The surface this binder covered was a helical patch on small ribosomal subunit protein bS20 from Finegoldia magna. It mixed hydrophobic side chains and small alanines with polar residues, several lysines and an aspartate.

The target sequence was: MANIKSAIKRIDVTKLETARNKSKKSAIKTFIKKFEAAIEKNDKEDATKLFNLATKKIDQAASKNTISKNSAAKKISRMAKELNKLA

The binder, a nanobody, started as: EVQLVESGGGTVQPGGSLRLSCEVSGTGFTIIAMGWDRQAPGKQRELVATIYPGGYKKYADSVKGRFAISRDKDKNTVYLEMNNLKPEDTAVYYCDVRTVPESDDEMYYSWGQGTQVTVSS

The two are predicted to dock like this:
């Protein structure tokens, strides 16, 4: 009998977007594009800095329900995988 | 599946220090955040600290400047260094991990059994 408890949490998007939320989503996309450019240049130092900045913005948006927590998780997961592949 | 093993809890005097550790094991997922929650008797569970894969860290206001979270990337181990402990830090501390399985796009939240931290004279 396992003593470790795990909880599975599914997060749905339930809020209407506002103009402010749309602007914040656009800023997140911009940081992600910069991160992808750093990945393409094989610049691990710059990519790590941009990943951290993007992660902060994504986490802040999720905390304010600007984006869903599941959408935030997907964005972070994709960037983390790309960063791990860099030599 | 995700397995979490917590350690490092105990009893200390006010002003003391403890270091918690949590080893996360398993395959088939990407870890997107690791952290610590705590729950004091009669209180709601609260997030204490979170660390993201690139090193971004986030703390509850009540522990800023006293607690430090860190991660050993090679072992998927997360640590919580707790300094200048106060009686109000007494709680069960839970390691938590957020994952996205390689097979789907959904976030999963897992936590351990918890380790007791007691700050008393």
């Amino acid at each position: 009998m396992a003593n470790i408890k795990s909880a599975i949490k599914r997060i749905d998007v339930t809020k209407l977007e506002t103009a402010r939320n749309k602007s914040k989503k656009s800023a997140i996309k911009t940081f992600i594009k910069k991160f992808e450019a750093a990945i393409e240049k094989n610049d691990k130092e710059d990519a790590t800095k941009l990943f951290n900045l993007a992660t902060k913005k994504i986490d802040q948006a999720a905390s304010k329900n600007t984006i869903s927590k599941n959408s935030a998780a997907k964005k972070i997961s994709r960037m983390a995988k790309e960063l791990n592949k860099l030599a | 599946e995700v397995q979490l093993v917590e350690s490092g809890g105990g009893t200390v005097q006010p002003g003391g220090s403890l270091r918690l550790s949590c080893e996360v094991s398993g395959t088939g997922f990407t870890i997107i955040a690791m952290g610590w929650d705590r729950q004091a008797p009669g209180k709601q569970r609260e997030l204490v600290a979170t660390i993201y894969p690139g090193g971004y860290k986030k703390y509850a206001d009540s522990v800023k400047g006293r607690f430090a979270i860190s991660r050993d990337k090679d072992k998927n181990t997360v640590y919580l260094e707790m300094n200048n402990l106060k009686p109000e830090d007494t709680a069960v501390y839970y390691c938590d991990v957020r994952t996205v399985p390689e097979s789907d796009d959904e976030m999963y939240y897992s936590w351990g059994q918890g380790t007791q931290v007691t700050v008393s004279s």

Residues are numbered sequentially along each chain, without an antibody numbering scheme. Every structure and every effect on binding was computed rather than measured. Each trial mutated the best binder so far, which we will call the reference.

## Trial 1: Y52L/Y108L

We began with Y52L/Y108L. In CDR2, Y52 lay against target T55, D59 and I76 and hydrogen-bonded to D59, while Y108 in CDR3 had no steady partner. Computed binding went down. No reliable pose emerged; losing the ring at 52 was a plausible cause, though neither mutation was isolated.

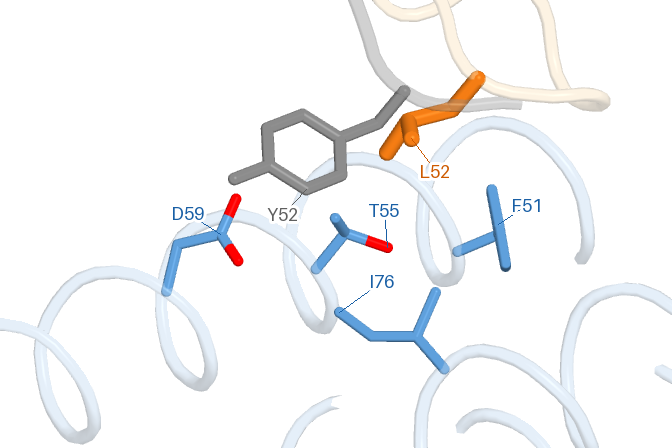
Y52L, with the old side chain gray, the new one orange, and target F51, T55, D59 and I76 blue. These views use one predicted model apiece and draw its polar contacts as dashes; the text goes by what most predictions agree on, which may be fewer bonds.

## Trial 2: G54Q

G54Q replaced a CDR2 glycine whose backbone hydrogen-bonded to target N52. It was predicted to destabilize the complex severely. The binder could not be placed confidently, perhaps because this turn needed glycine's small size or flexibility.

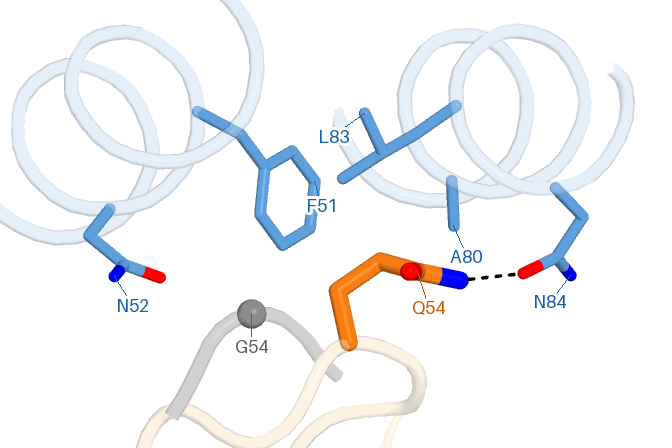
G54Q beside target F51, N52, A80, L83 and N84.

## Trial 3: P53V

Next door, P53V changed a proline resting on target F51. Predicted affinity was essentially unchanged, and proline stayed. Valine still touched F51, but the pose shifted: binder T30 traded target K81 for A80 and N84, binder V100 gained K81, and binder I32 lost A73 and I76. Gains and losses may have cancelled.

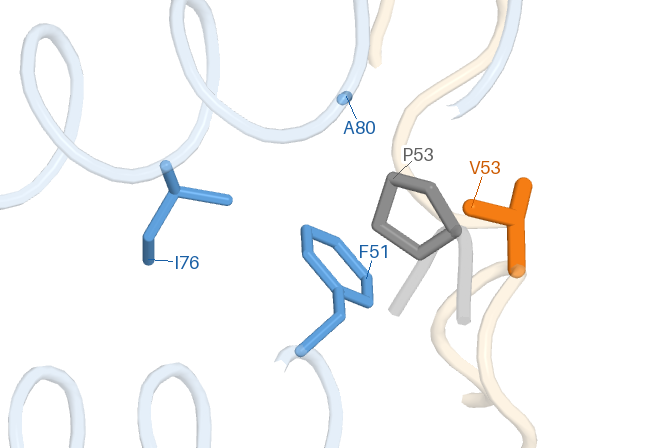
P53V with target F51, I76 and A80.

## Trial 4: M107N/Y108W

M107N/Y108W took us to CDR3, where M107 touched target A73 and made a backbone hydrogen bond to N70; Y108 had no lasting contact. The variant was expected to be a weaker binder. Its pose was uncertain, and either lost hydrophobic packing or tryptophan's bulk could have been responsible.

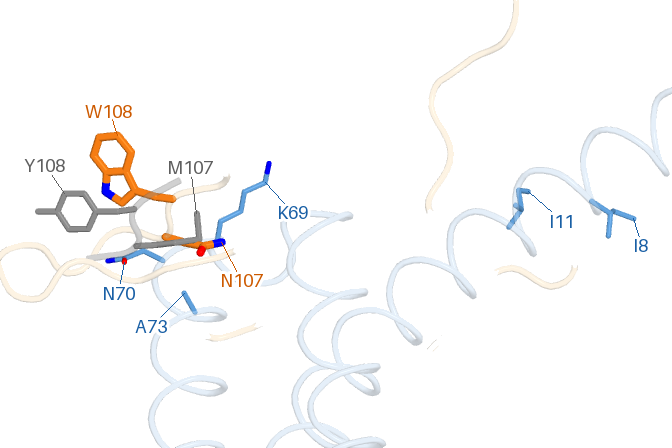
M107N/Y108W with target I8, I11, K69, N70 and A73.

## Trial 5: K58T

K58T replaced the CDR2 lysine that formed a salt bridge with target D59. This was expected to reduce affinity. No dependable pose remained, presumably because short, neutral threonine could not supply that charge pairing.

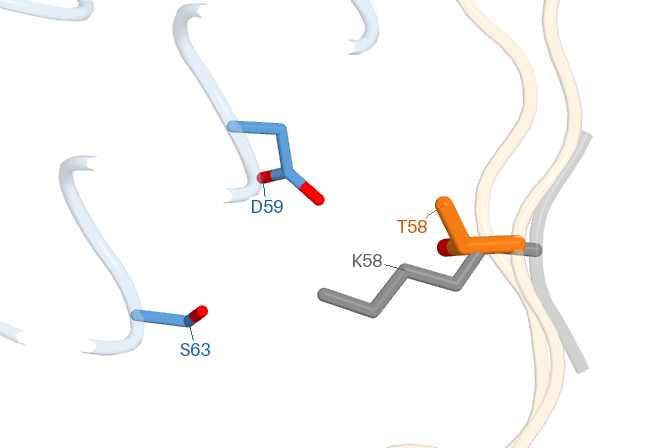
K58T near target D59 and S63.

## Trial 6: I32N/D105E

I32N/D105E altered two loops: I32 in CDR1 sat against target A73, I76 and S77, and D105 in CDR3 against K74. Computed binding fell, and the pose was unresolved. Polar asparagine may have suited that largely hydrophobic patch poorly, although glutamate could have contributed.

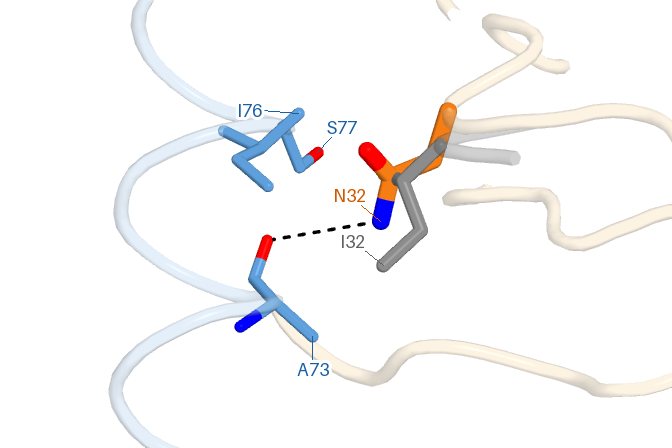
I32N with target A73, I76 and S77.

## Trial 7: I32T/Y56Q

I32T/Y56Q changed that same isoleucine along with Y56 in CDR2, which touched target N52 and K56 and hydrogen-bonded to N52 through its backbone. The pair was expected to reduce affinity sharply. No convincing pose formed, possibly because both sites lost nonpolar surface.

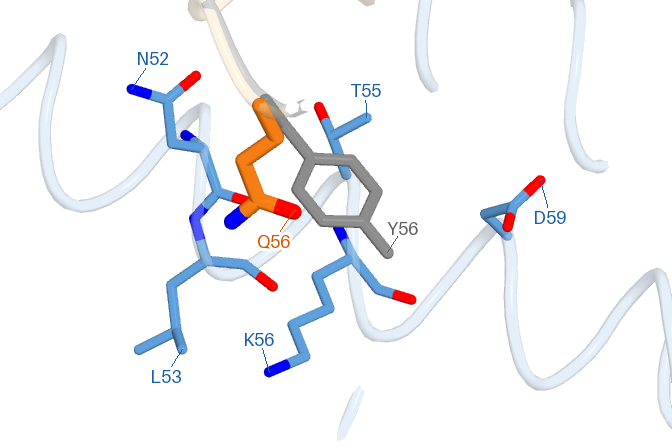
Y56Q, laid onto the reference pose, with target N52, L53, T55, K56 and D59.

## Trial 8: D105G

D105G removed the CDR3 side chain that leaned on target K74. Computed binding went up, and this became the reference. The pose shifted, with glycine only grazing K74. The contacts did not explain the gain, though a more flexible loop may have settled more comfortably.

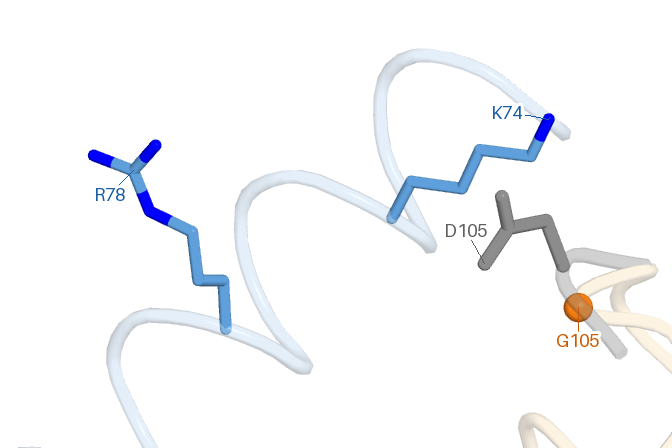
D105G near target K74 and R78.

## Trial 9: I32V

I32V trimmed one carbon from the residue facing target A73, I76 and S77. It was expected to enhance affinity and was carried forward with D105G. Valine kept the same partners, suggesting that a smaller, still hydrophobic side chain fitted this helix better.

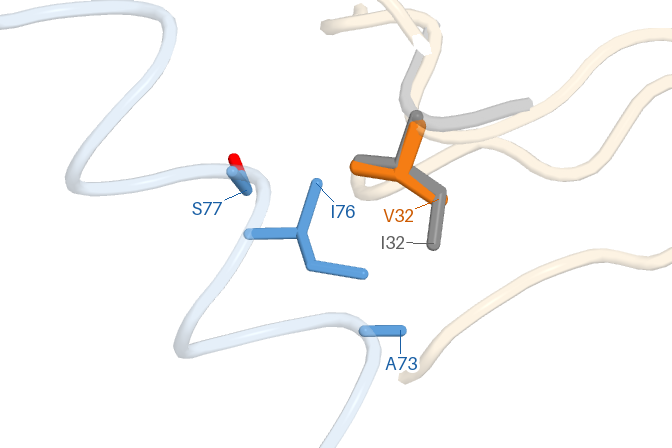
I32V with target A73, I76 and S77.

## Trial 10: Y52R

Y52R put arginine where tyrosine had covered target T55, D59 and I76. Computed binding dropped steeply, leaving no trustworthy pose. Arginine might have paired with D59, but apparently charge could not substitute for the ring's packing.

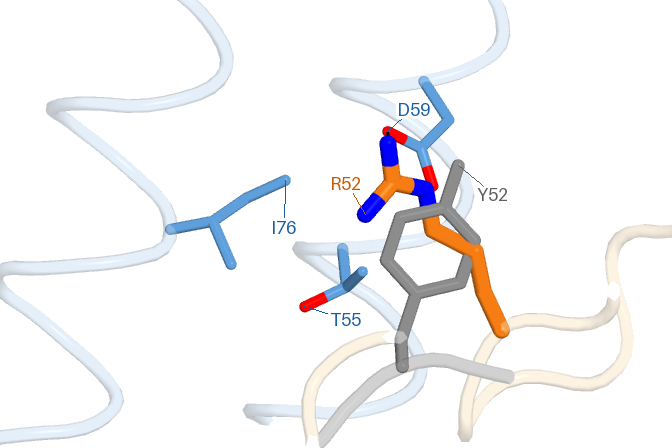
Y52R with target T55, D59 and I76.

## Trial 11: T30I/K57T

T30I/K57T changed a CDR1 threonine touching target S77 and a CDR2 lysine without a steady contact. The result was expected to be a much weaker binder. With no reliable pose, the cause stayed unclear; crowding at 30 and a disturbed CDR2 were both possible.

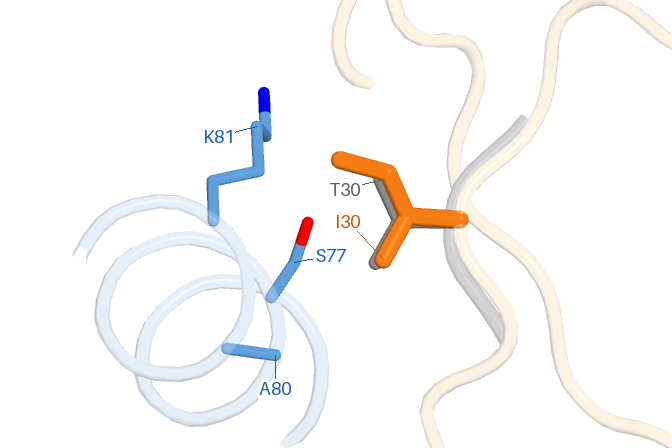
T30I, laid onto the reference pose, with target S77, A80 and K81.

## Trial 12: Y52A

Y52A cut the side chain lying on target T55, D59 and I76 back to a methyl group. It was predicted to destabilize the complex greatly. The binder's placement became uncertain, probably because alanine was too small to cover that surface.

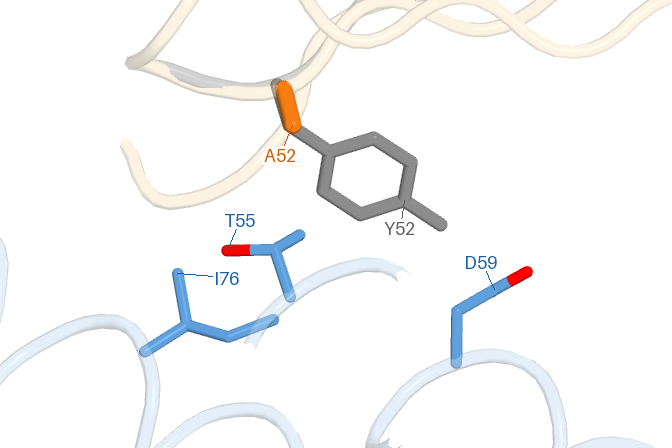
Y52A, laid onto the reference pose, with target T55, D59 and I76.

## Trial 13: Y52F/Y109H

Y52F/Y109H removed the hydroxyl from the tyrosine hydrogen-bonded to target D59 and changed a CDR3 tyrosine with no regular partner. The pair was predicted to stabilize the complex, and both mutations entered the reference. F52 still covered target T55, D59 and I76 without the hydrogen bond, while H109 made no steady contact. The ring therefore seemed to matter more than its hydroxyl, though the gain could not be assigned to either mutation.

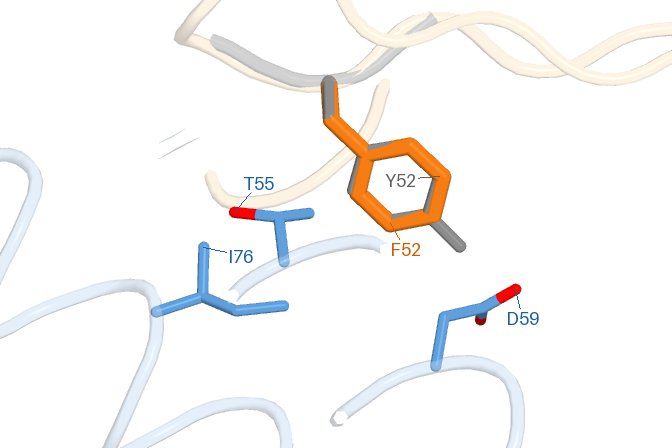
Y52F with target T55, D59 and I76.

## Trial 14: Y56F

Y56F made the same swap at a tyrosine then touching target N52, T55 and K56. Computed binding held about level, and the reference was retained. Phenylalanine kept the backbone bond to N52 and the packing on N52 and K56 but lost T55, while binder M107 gained target K69. This hydroxyl also appeared dispensable.

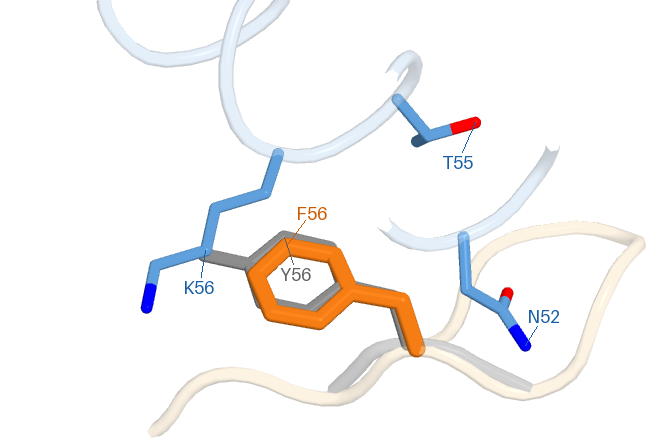
Y56F with target N52, T55 and K56.

## Trial 15: K58Y

K58Y exchanged the lysine paired with target D59 for an aromatic residue. A large loss of affinity was predicted. Tyrosine found no steady contact, which, together with K58T, pointed to the importance of the salt bridge.

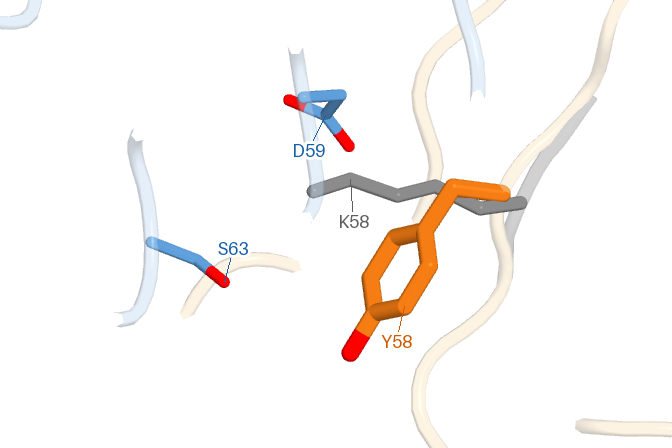
K58Y near target D59 and S63.

## Trial 16: G54S/Y56I

G54S/Y56I changed two residues whose backbones bonded to target N52; the tyrosine also rested on N52, T55 and K56. Computed binding went far down, with no credible pose. A side chain at 54, the missing ring at 56, or both may have disrupted the loop.

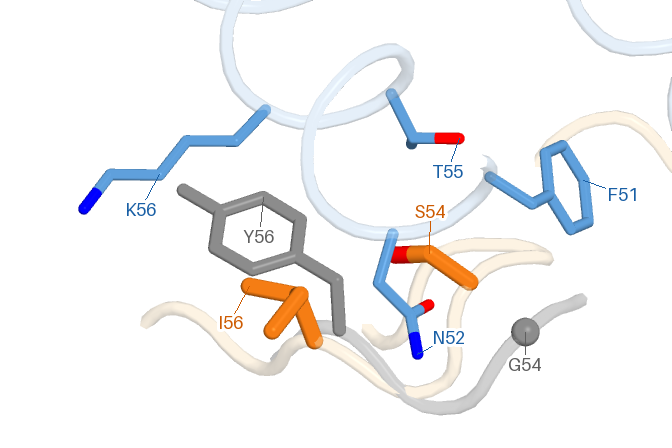
G54S/Y56I, laid onto the reference pose, with target F51, N52, T55 and K56.

## Trial 17: P53L/M107V

P53L/M107V replaced the proline then nestled against target F51, I76 and A80, and the methionine contacting N70 and A73. This variant was expected to bind far more weakly, and its pose was unresolved. Leucine may have been too bulky, or branched valine may have disturbed the backbone bond to N70.

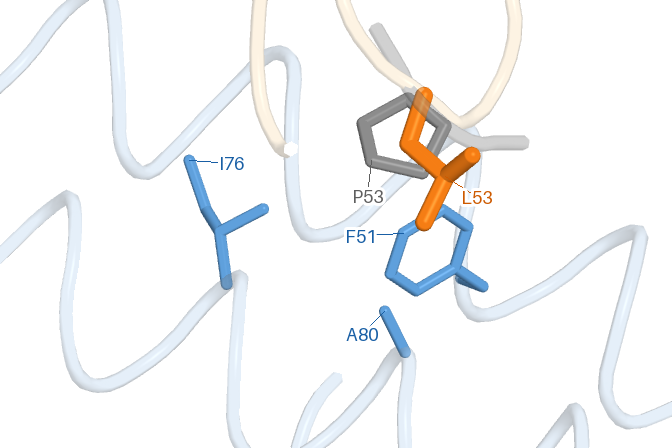
P53L with target F51, I76 and A80.

## Trial 18: Y56R

Y56R placed arginine where tyrosine met target N52, T55 and K56. It was predicted to destabilize the complex markedly. No clear pose was found; loss of the ring and repulsion from target K56 were plausible reasons.

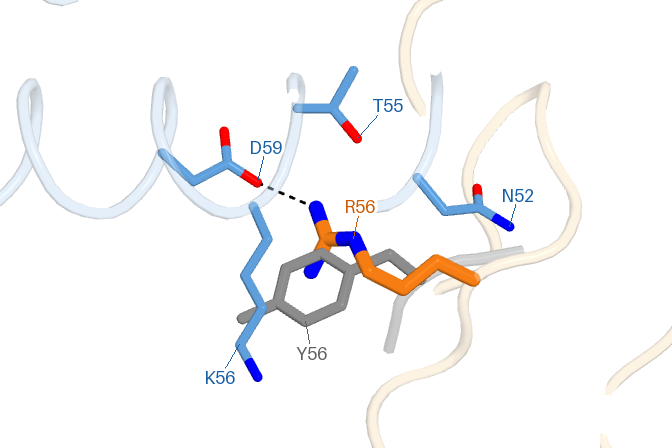
Y56R with target N52, T55, K56 and D59.

## What the predictions favored

The best design carried I32V/Y52F/D105G/Y109H. Its interface was confidently modelled, and it was expected to be a much stronger binder than the starting nanobody.

Its sequence was: EVQLVESGGGTVQPGGSLRLSCEVSGTGFTIVAMGWDRQAPGKQRELVATIFPGGYKKYADSVKGRFAISRDKDKNTVYLEMNNLKPEDTAVYYCDVRTVPESDGEMYHSWGQGTQVTVSS

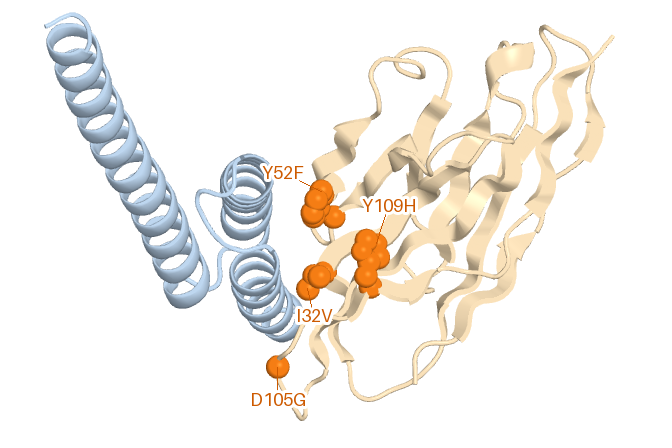
The whole final complex, with the target pale blue, the binder pale orange, and side chains that differ from the start as orange spheres.

So what did this target want? The predictions placed much of the interface on CDR2. They favored an aromatic ring at binder position 52 over target T55, D59 and I76, another at 56 against target N52 and K56, and lysine at 58 to pair with target D59. Neither ring appeared to need a hydroxyl. Between them, proline or valine served at 53, and glycines at 54 and 55 offered their backbones to target N52.

Elsewhere, the predictions favored a small hydrophobic valine at binder position 32, against target A73, I76 and S77, and glycine over aspartate at 105. Binder T30, V100 and M107 added packing, and E106 and M107 hydrogen-bonded to target N70, although none of these was mutated alone.

The changes to avoid, by these predictions, were non-aromatic residues at 52 or 56, a side chain at 54, and loss of the positive charge at 58. Polar residues at 32 also looked unfavorable, but that evidence came only from paired mutations.